# Antibody substitutions against a DUF1413 domain-containing protein

The target is a DUF1413 domain-containing protein from Rhodobacterales.

Target sequence: MTSADRIPIEAALEVRPPGEFRLPELLSDWDGRPIGEKVRLGNAFLREVRKGAFAGIRDAGRKAASGHLYCKES

Starting antibody Fv, numbered sequentially along each chain: VH: EVQLVESGGGLVQPGGSLRLSCAASGFTFSSYRMSWVRQAPGKGLEWVSVIYTEGDTIYADSVKGRFTISRHNSKNTLYLQMNSLRAEDTAVYYCARGLHYKSVWGQGTTVTVSS VL: DIVMTQSPSFLSASVGDRVTITCRASQGSNNRLAWYQQKPGKAPKLLIYAVSYLQSGVPSRFSGSGSGTEFTLTISSLQPEDFATYYCQQLDNNLRYTFGQGTKLEIK

The two are predicted to dock like this:
């Protein structure tokens, strides 16, 4: 995961409320990204979350139709 | 218990340098963004800088080019190297974990820049 | 840079009063706004994050509201321990933090 993506992701994770979310919610420019970039970033973010890279952020253990679910803990 | 303890403040002449340290305990230091925030005597809070978990940094315009934030994750320590100090840098300097969610602050260390 | 302007800058009120402090941002930041309390000689303490979410351990008499560029902190029944200076704080679209100038609340 590049610094250009990690910086806005870390900032968004800090300021969002607790609860479930999907990666697109963390990036305001998501819809404009190429599909190959979306896939690579989705896989990279999942790996980082599973390594514990982001405090209070965990894999929710399931997928919705629109992608993998994560949880920000209270 | 989450704790942050600042040190390294003191009296310094204009143009001088000083390095602040912040010792962190009670949490996984490497997983949090860390900030410095300062407060001049009788004034409000001013954000100085933030360092991200992988070392990326952002600075307030008032200190950019003069101050350097850094971290040593295996020592659980945050640093602020302050160069070319000016009278307007006189303040209590706080170390903070986050700034928007589950924020934790130290008690501050005082920097006085005076002839 | 974003300017955060609090109103009023100074407020005197009695125990039991409802108190409202406002914060106006020069530009919106997608509701990335927090409220802090600072007592004399102490570090600031987070009260409210994400506009309206109460930080754990903060009394329920504190609440936050607003959107876009205008936000409020409300204390529903002022207590003696609420004497402090209050700051709003925003994470802006350039990922910089900005504090308001502060509101000093004194108890009559």
């Amino acid at each position: 995961m590049t610094s250009a993506d990690r910086i806005p992701i870390e900032a968004a994770l800090e300021v969002r409320p607790p609860g479930e979310f999907r990666l697109p919610e963390l990036l305001s420019d998501w819809d404009g990204r190429p599909i190959g970039e979306k896939v690579r970033l989705g896989n990279a973010f999942l790996r980082e979350v599973r390594k514990g890279a982001f405090a209070g952020i965990r894999d929710a253990g399931r997928k919705a139709a629109s992608g993998h679910l994560y949880c920000k803990e209270s | 218990e989450v704790q942050l303890v600042e040190s390294g403040g003191g009296l310094v002449q204009p143009g001088g340098s000083l390095r602040l340290s912040c010792a962190a305990s009670g949490f996984t230091f490497s997983s949090y963004r860390m900030s410095w925030v300062r407060q001049a005597p009788g004034k409000g809070l001013e954000w100085v800088s933030v360092i991200y978990t992988e070392g990326d940094t952002i600075y307030a315009d008032s200190v950019k080019g003069r101050f350097t934030i850094s971290r040593h994750n295996s020592k659980n320590t945050l640093y602020l190297q302050m160069n070319s100090l000016r009278a307007e840098d006189t303040a209590v300097y706080y170390c903070a974990r986050g700034l928007h969610y589950k924020s934790v602050w130290g008690q501050g260390t005082t920097v006085t820049v005076s002839s | 840079d974003i300017v955060m302007t609090q109103s009023p800058s100074f407020l005197s009120a009695s125990v039991g009063d409802r108190v409202t402090i406002t914060c106006r941002a020069s530009q919106g930041s997608n509701n990335r706004l927090a409220w802090y309390q600072q007592k004399p000689g102490k570090a600031p303490k987070l009260l409210i994050y994400a506009v309206s979410y109460l930080q754990s351990g903060v009394p329920s008499r504190f609440s936050g509201s607003g959107s876009g560029t205008e936000f409020t902190l409300t204390i529903s029944s002022l207590q003696p321990e609420d004497f402090a200076t209050y700051y709003c704080q925003q994470l802006d679209n350039n990922l910089r933090y900005t504090f308001g100038q502060g509101t000093k609340l004194e108890i009559k």

All structures and binding outcomes here come from a structure prediction model, and none has been measured in an experiment.

## Light-chain Q55H

The first candidate, Q55H in light-chain CDR-L2, is predicted to bind better than the starting design. Neither glutamine nor histidine keeps a steady contact with the target here, so direct contacts do not explain the gain.

The changes lie elsewhere. Heavy-chain Arg33 gains a hydrogen bond to the backbone of target Glu10, and light-chain Tyr97 settles against target Glu14, while heavy-chain Lys102 loses its hydrogen bond to the backbone of target Ser74. The effect may be an indirect adjustment of the loops. His55 is carried forward.

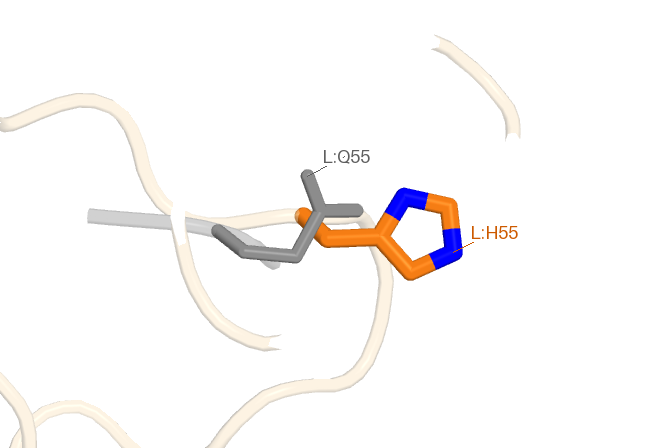
Light-chain Q55H, with the old side chain in gray and the new one in orange; target residues, blue in these close-ups, are too distant to be drawn here. The close-ups each come from a single predicted structure, whose polar contacts are dashed; the description keeps to bonds found in a majority of the models.

## Heavy-chain G98F

G98F, in heavy-chain CDR-H3, is predicted to destabilize the complex severely. Gly98 only grazes target Glu14, and with phenylalanine the model finds no reliable binding arrangement, so there are no new contacts to interpret. A large, wholly nonpolar ring may be a poor neighbor for the Glu14 carboxylate, which it could shield from water without offering a hydrogen bond. Glycine stays.

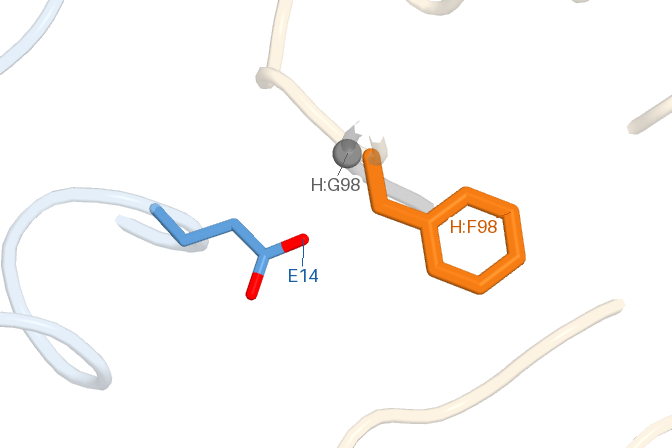
Heavy-chain G98F beside target Glu14, with the candidate overlaid on the earlier design's pose.

## Heavy-chain G98D

With G98D at the same heavy-chain position, the candidate comes out far behind the best design so far in the prediction. Aspartate reaches target Glu14, but in doing so it brings negative charges together. The antibody shifts on the target, and heavy-chain Thr53 and Glu54 lose their hydrogen bond and salt bridge, respectively, to target Arg6. Repulsion is the likely cause, showing how a local mismatch can cost contacts in another loop. The substitution is dropped.

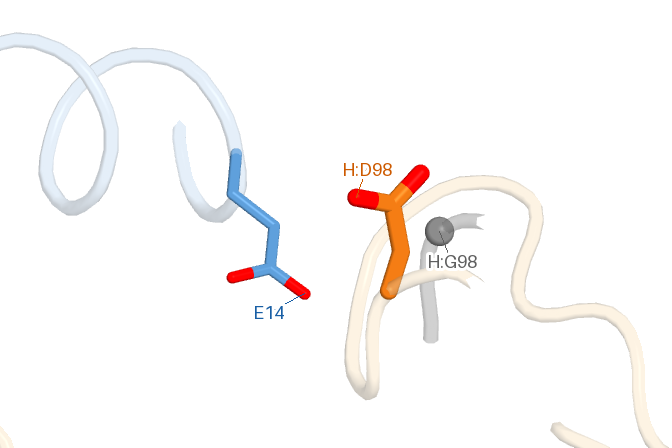
Heavy-chain G98D and target Glu14.

## Heavy-chain Y52T

Y52T in heavy-chain CDR-H2 is predicted to be roughly neutral. Tyrosine lies against target Ile7 and Glu10, on the helix near the target's N terminus, whereas the shorter threonine reaches only Glu10. Neighboring heavy-chain Thr53 also loses some of its hold on Glu10. Small gains elsewhere, including light-chain Asn31 against target Pro17, may compensate. The ring appears dispensable, but removing it brings no advantage, so Tyr52 remains.

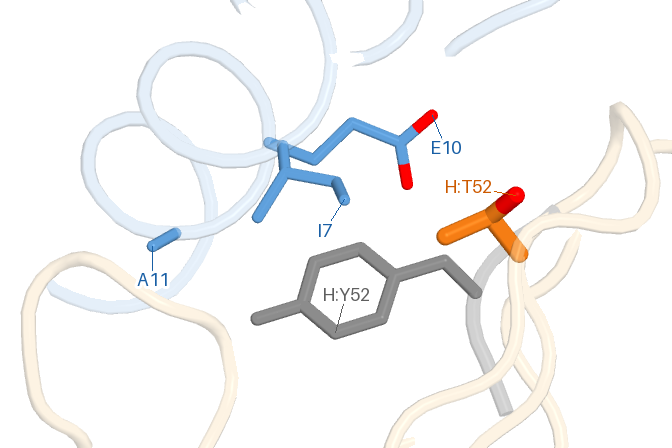
Heavy-chain Y52T with target Ile7, Glu10 and Ala11.

## Light-chain R32Y

The light-chain CDR-L1 substitution R32Y is expected to leave affinity about where it is. Arginine rests against target Val15, and tyrosine extends that contact to Arg16 and Pro17 in the loop after the helix. Aromatic rings often sit well against proline, yet the broader contact earns nothing here. More contact does not automatically make a better design, and Arg32 is retained.

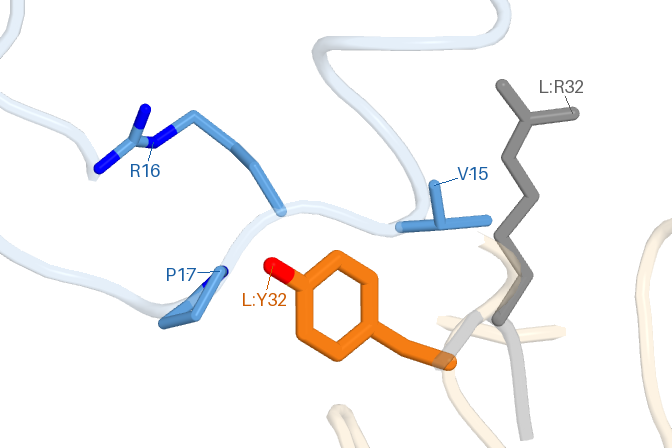
Light-chain R32Y with target Val15, Arg16 and Pro17.

## Heavy-chain T53Y

The candidate carrying T53Y in heavy-chain CDR-H2 is predicted to bind much worse. Threonine hydrogen-bonds to target Arg6 and Glu10, and its backbone also bonds to Glu10. Tyrosine lies across target Ser3, Arg6 and Glu10 but keeps none of these bonds. Heavy-chain Ser31 also loses its backbone pairing with target Ala55.

Threonine holds its hydroxyl close to the main chain, while tyrosine carries one at the far end of a rigid ring. This site probably needs the short reach, so sharing a functional group is not enough. Thr53 stays.

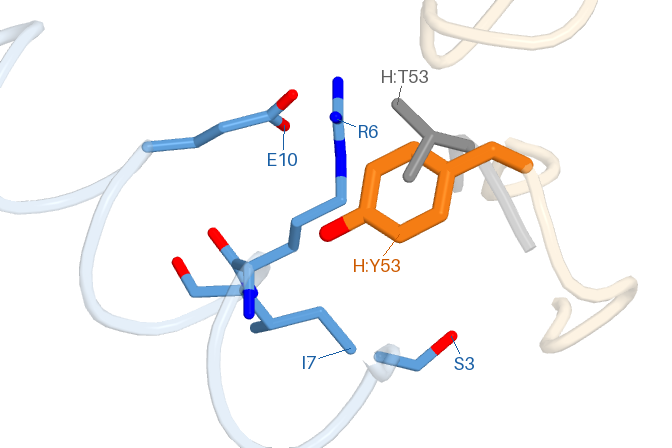
Heavy-chain T53Y with target Ser3, Arg6, Ile7 and Glu10, with the old binder overlaid on the new pose.

## Heavy-chain D56P

D56P, also in heavy-chain CDR-H2, is expected to reduce affinity. Aspartate hydrogen-bonds to target Ser3 and touches Ile7. Proline preserves the Ile7 contact but has no polar side-chain group for the serine, and heavy-chain Ser31 loses its packing against target Ala55. The missing bond is a plausible cause, although proline's restricted backbone could also strain the loop. Asp56 is kept.

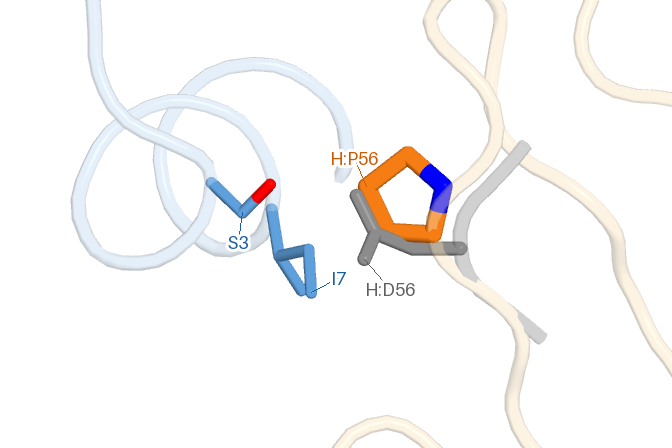
Heavy-chain D56P with target Ser3 and Ile7.

## Heavy-chain G98H

G98H in heavy-chain CDR-H3 is predicted to stabilize the complex. Histidine makes real contact with target Glu14, which glycine hardly reaches, and heavy-chain Ser31 adds a contact with target Phe54.

Since this ring is accepted, bulk alone seems unlikely to explain the phenylalanine result. Histidine is somewhat smaller and is polar, and it lacks aspartate's negative charge. It may therefore suit a carboxylate neighbor, although no hydrogen bond between them is modelled. His98 joins light-chain His55 in the best design so far.

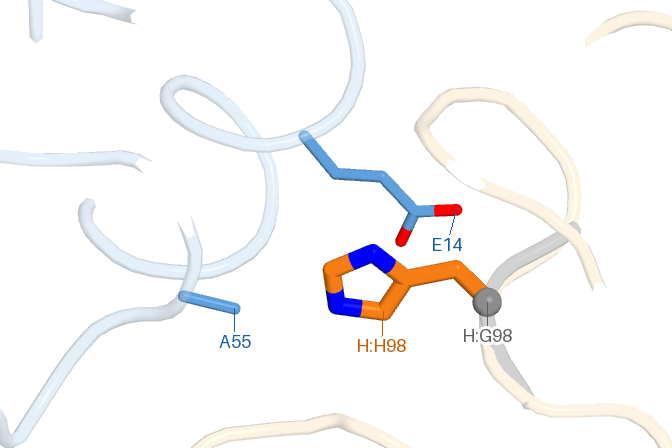
Heavy-chain G98H with target Glu14 and Ala55.

## Heavy-chain R33Q

R33Q, in heavy-chain CDR-H1, comes out ahead in the prediction. Arginine lies against target Glu10 and Glu14 and forms a salt bridge with the latter. Glutamine gives up Glu14, staying against Glu10 and hydrogen-bonding to its backbone. Heavy-chain Tyr52 now reaches target Ala11, and heavy-chain Asp56 sits closer against target Ser3.

A salt bridge is not always worth keeping, because burying charges costs favorable interactions with water. Here the shorter, neutral side chain may let the neighboring loop fit the helix more closely. Gln33 is carried forward.

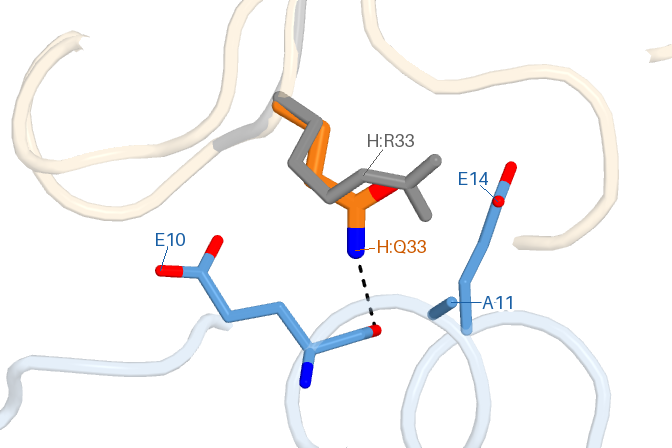
Heavy-chain R33Q with target Glu10, Ala11 and Glu14.

## Heavy-chain Q33Y

Changing that heavy-chain residue again, with Q33Y, is predicted to be strongly deleterious. Tyrosine touches target Arg6 and Glu10 but lacks glutamine's bond to the Glu10 backbone, and the antibody adopts a different pose. Arginine and glutamine are both flexible, so a broad, rigid ring may be what the original arrangement cannot accommodate. Glutamine remains.

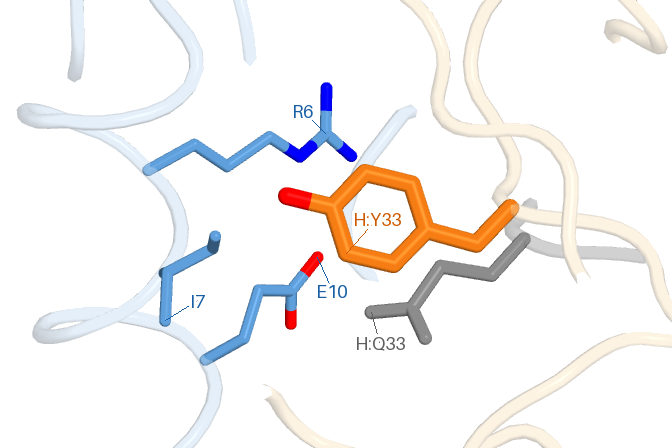
Heavy-chain Q33Y with target Arg6, Ile7 and Glu10, with the old binder overlaid on the new pose.

## Heavy-chain L99H

L99H in heavy-chain CDR-H3 is expected to reduce affinity sharply. Leu99 hydrogen-bonds to target Glu14 through its backbone, and the histidine candidate cannot be placed on the target with confidence. Histidine has the same backbone atoms, so the contact alone does not explain the loss. Leucine's shape or nonpolar character may help hold the loop in position for that bond. The substitution is discarded.

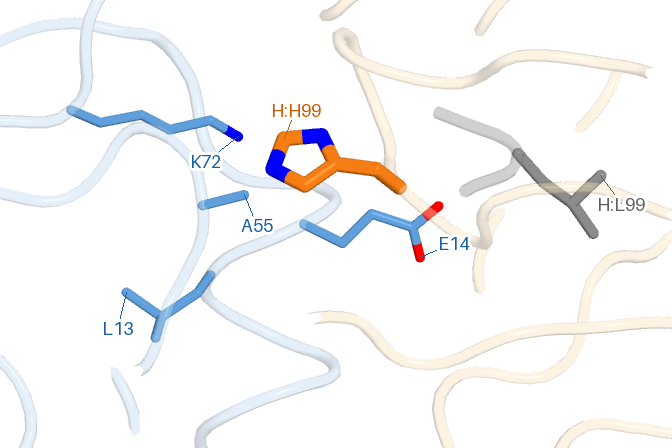
Heavy-chain L99H with target Leu13, Glu14, Ala55 and Lys72, with the candidate overlaid on the earlier design's pose.

## Light-chain Y97E

With Y97E in light-chain CDR-L3, the antibody is predicted to bind far worse. Tyr97 lies against target Glu14 and hydrogen-bonds to it, and the glutamate candidate yields no dependable model of the complex. The substitution removes a hydrogen-bond donor and introduces a negative charge near an acidic residue. As with aspartate at heavy-chain position 98, repulsion probably contributes. Tyr97 stays.

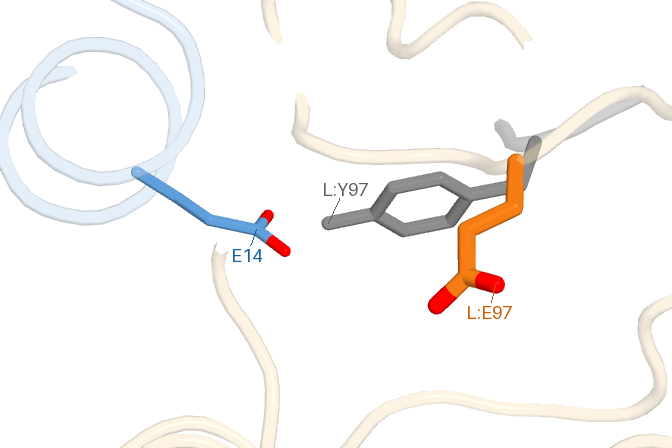
Light-chain Y97E beside target Glu14, with the candidate overlaid on the earlier design's pose.

## Heavy-chain H98G

H98G restores glycine in heavy-chain CDR-H3, and the candidate comes out about level in the prediction. Contact with target Glu14 becomes marginal again, while light-chain Leu95 picks up target Pro8. Histidine helped when heavy-chain position 33 was arginine, but seems to matter little now that it is glutamine. Its value may depend on its surroundings, so gains should not be assumed to add up. With no advantage to reverting, His98 is kept.

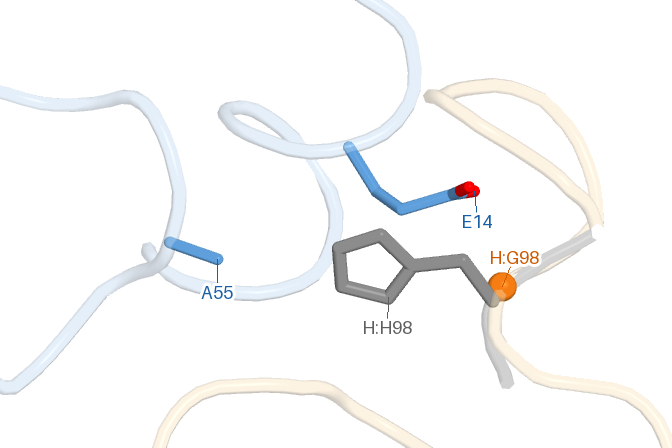
Heavy-chain H98G with target Glu14 and Ala55.

## Light-chain Y53L

Y53L in light-chain CDR-L2 is predicted to have little effect on stability. Tyrosine covers target Pro17 and Pro18, while leucine touches only Pro17, and light-chain Ala50 loses its own contact with that residue. The proline loop seems to tolerate reduced coverage. The best design so far keeps Tyr53.

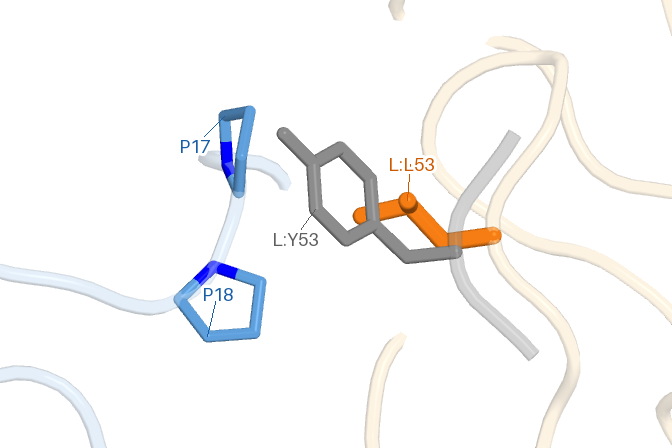
Light-chain Y53L with target Pro17 and Pro18.

## Light-chain L95P

L95P, in light-chain CDR-L3, is predicted to destabilize the complex greatly. Leucine sits against target Ile7 and Ala11, a nonpolar patch on the helix, and with proline no credible pose emerges. Proline has less reach and constrains the backbone, so it could both uncover the patch and distort the loop that carries light-chain Tyr97. This candidate cannot separate those explanations. Leu95 is retained.

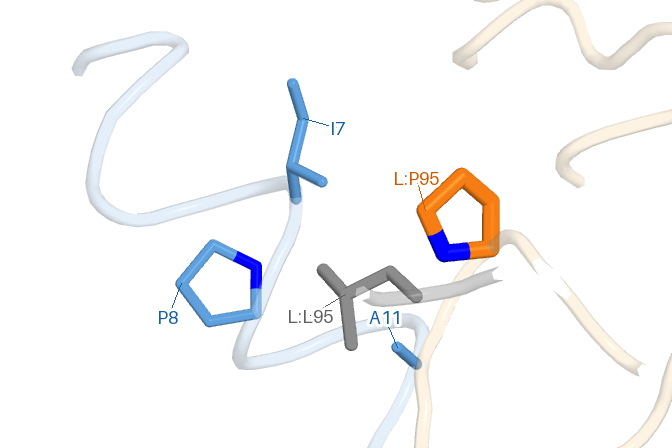
Light-chain L95P with target Ile7, Pro8 and Ala11, with the candidate overlaid on the earlier design's pose.

## Light-chain Y49G

The light-chain framework substitution Y49G is expected to leave affinity essentially unchanged. Tyrosine touches target Pro18, whereas glycine has no lasting contact with the target. That a whole ring can go with so little effect again suggests that this loop contributes modestly. Tyr49 remains.

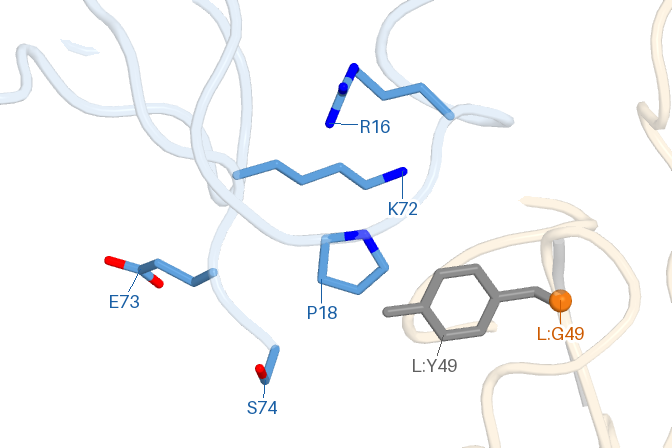
Light-chain Y49G with target Arg16, Pro18, Lys72, Glu73 and Ser74.

## The final design

The best design overall combines light-chain Q55H with heavy-chain G98H and R33Q. It is predicted to bind far better than the starting antibody, and its interface is modelled with confidence.

Final sequence: VH: EVQLVESGGGLVQPGGSLRLSCAASGFTFSSYQMSWVRQAPGKGLEWVSVIYTEGDTIYADSVKGRFTISRHNSKNTLYLQMNSLRAEDTAVYYCARHLHYKSVWGQGTTVTVSS VL: DIVMTQSPSFLSASVGDRVTITCRASQGSNNRLAWYQQKPGKAPKLLIYAVSYLHSGVPSRFSGSGSGTEFTLTISSLQPEDFATYYCQQLDNNLRYTFGQGTKLEIK

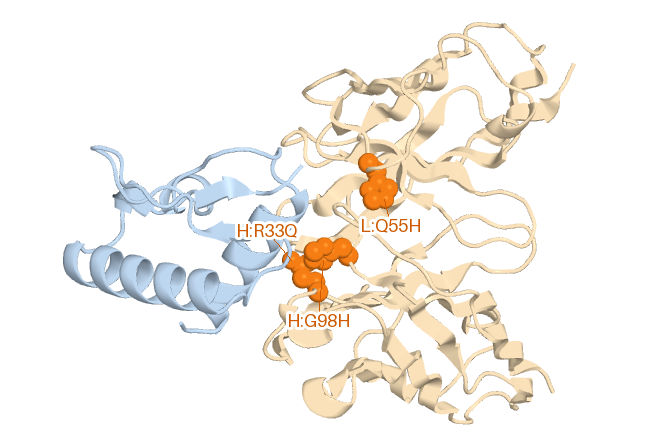
The whole final complex, with the target in pale blue, the binder in pale orange and side chains that differ from the start as orange spheres.

## What this target wants from a binder

The predictions favor a close fit to the target helix from Ser3 to Val15. Target Glu14 is central, accepting hydrogen bonds from light-chain Tyr97 and the backbones of heavy-chain Leu99 and His100. Keep leucine at heavy-chain position 99 and a donor at light-chain position 97. Heavy-chain position 98 accepts histidine or glycine.

Around target Ser3, Arg6 and Glu10, the predictions favor modestly sized polar side chains on the heavy chain: Gln33, Thr53 and Asp56, with Glu54 supplying a salt bridge to Arg6. The nonpolar patch at target Ile7 and Ala11 suits light-chain Leu95. Heavy-chain Ser31 and Tyr101 extend the interface to target Ala55 and Lys72, although neither is tested by substitution.

Light-chain positions 32, 49 and 53, facing target Val15 to Pro18, each tolerate the change tried, as does heavy-chain position 52. Light-chain His55 is favored despite making no steady contact with the target.

The predictions argue against negative charges near target Glu14, tyrosine at heavy-chain positions 33 and 53, phenylalanine at heavy-chain position 98, histidine at heavy-chain position 99, and proline at heavy-chain position 56 or light-chain position 95.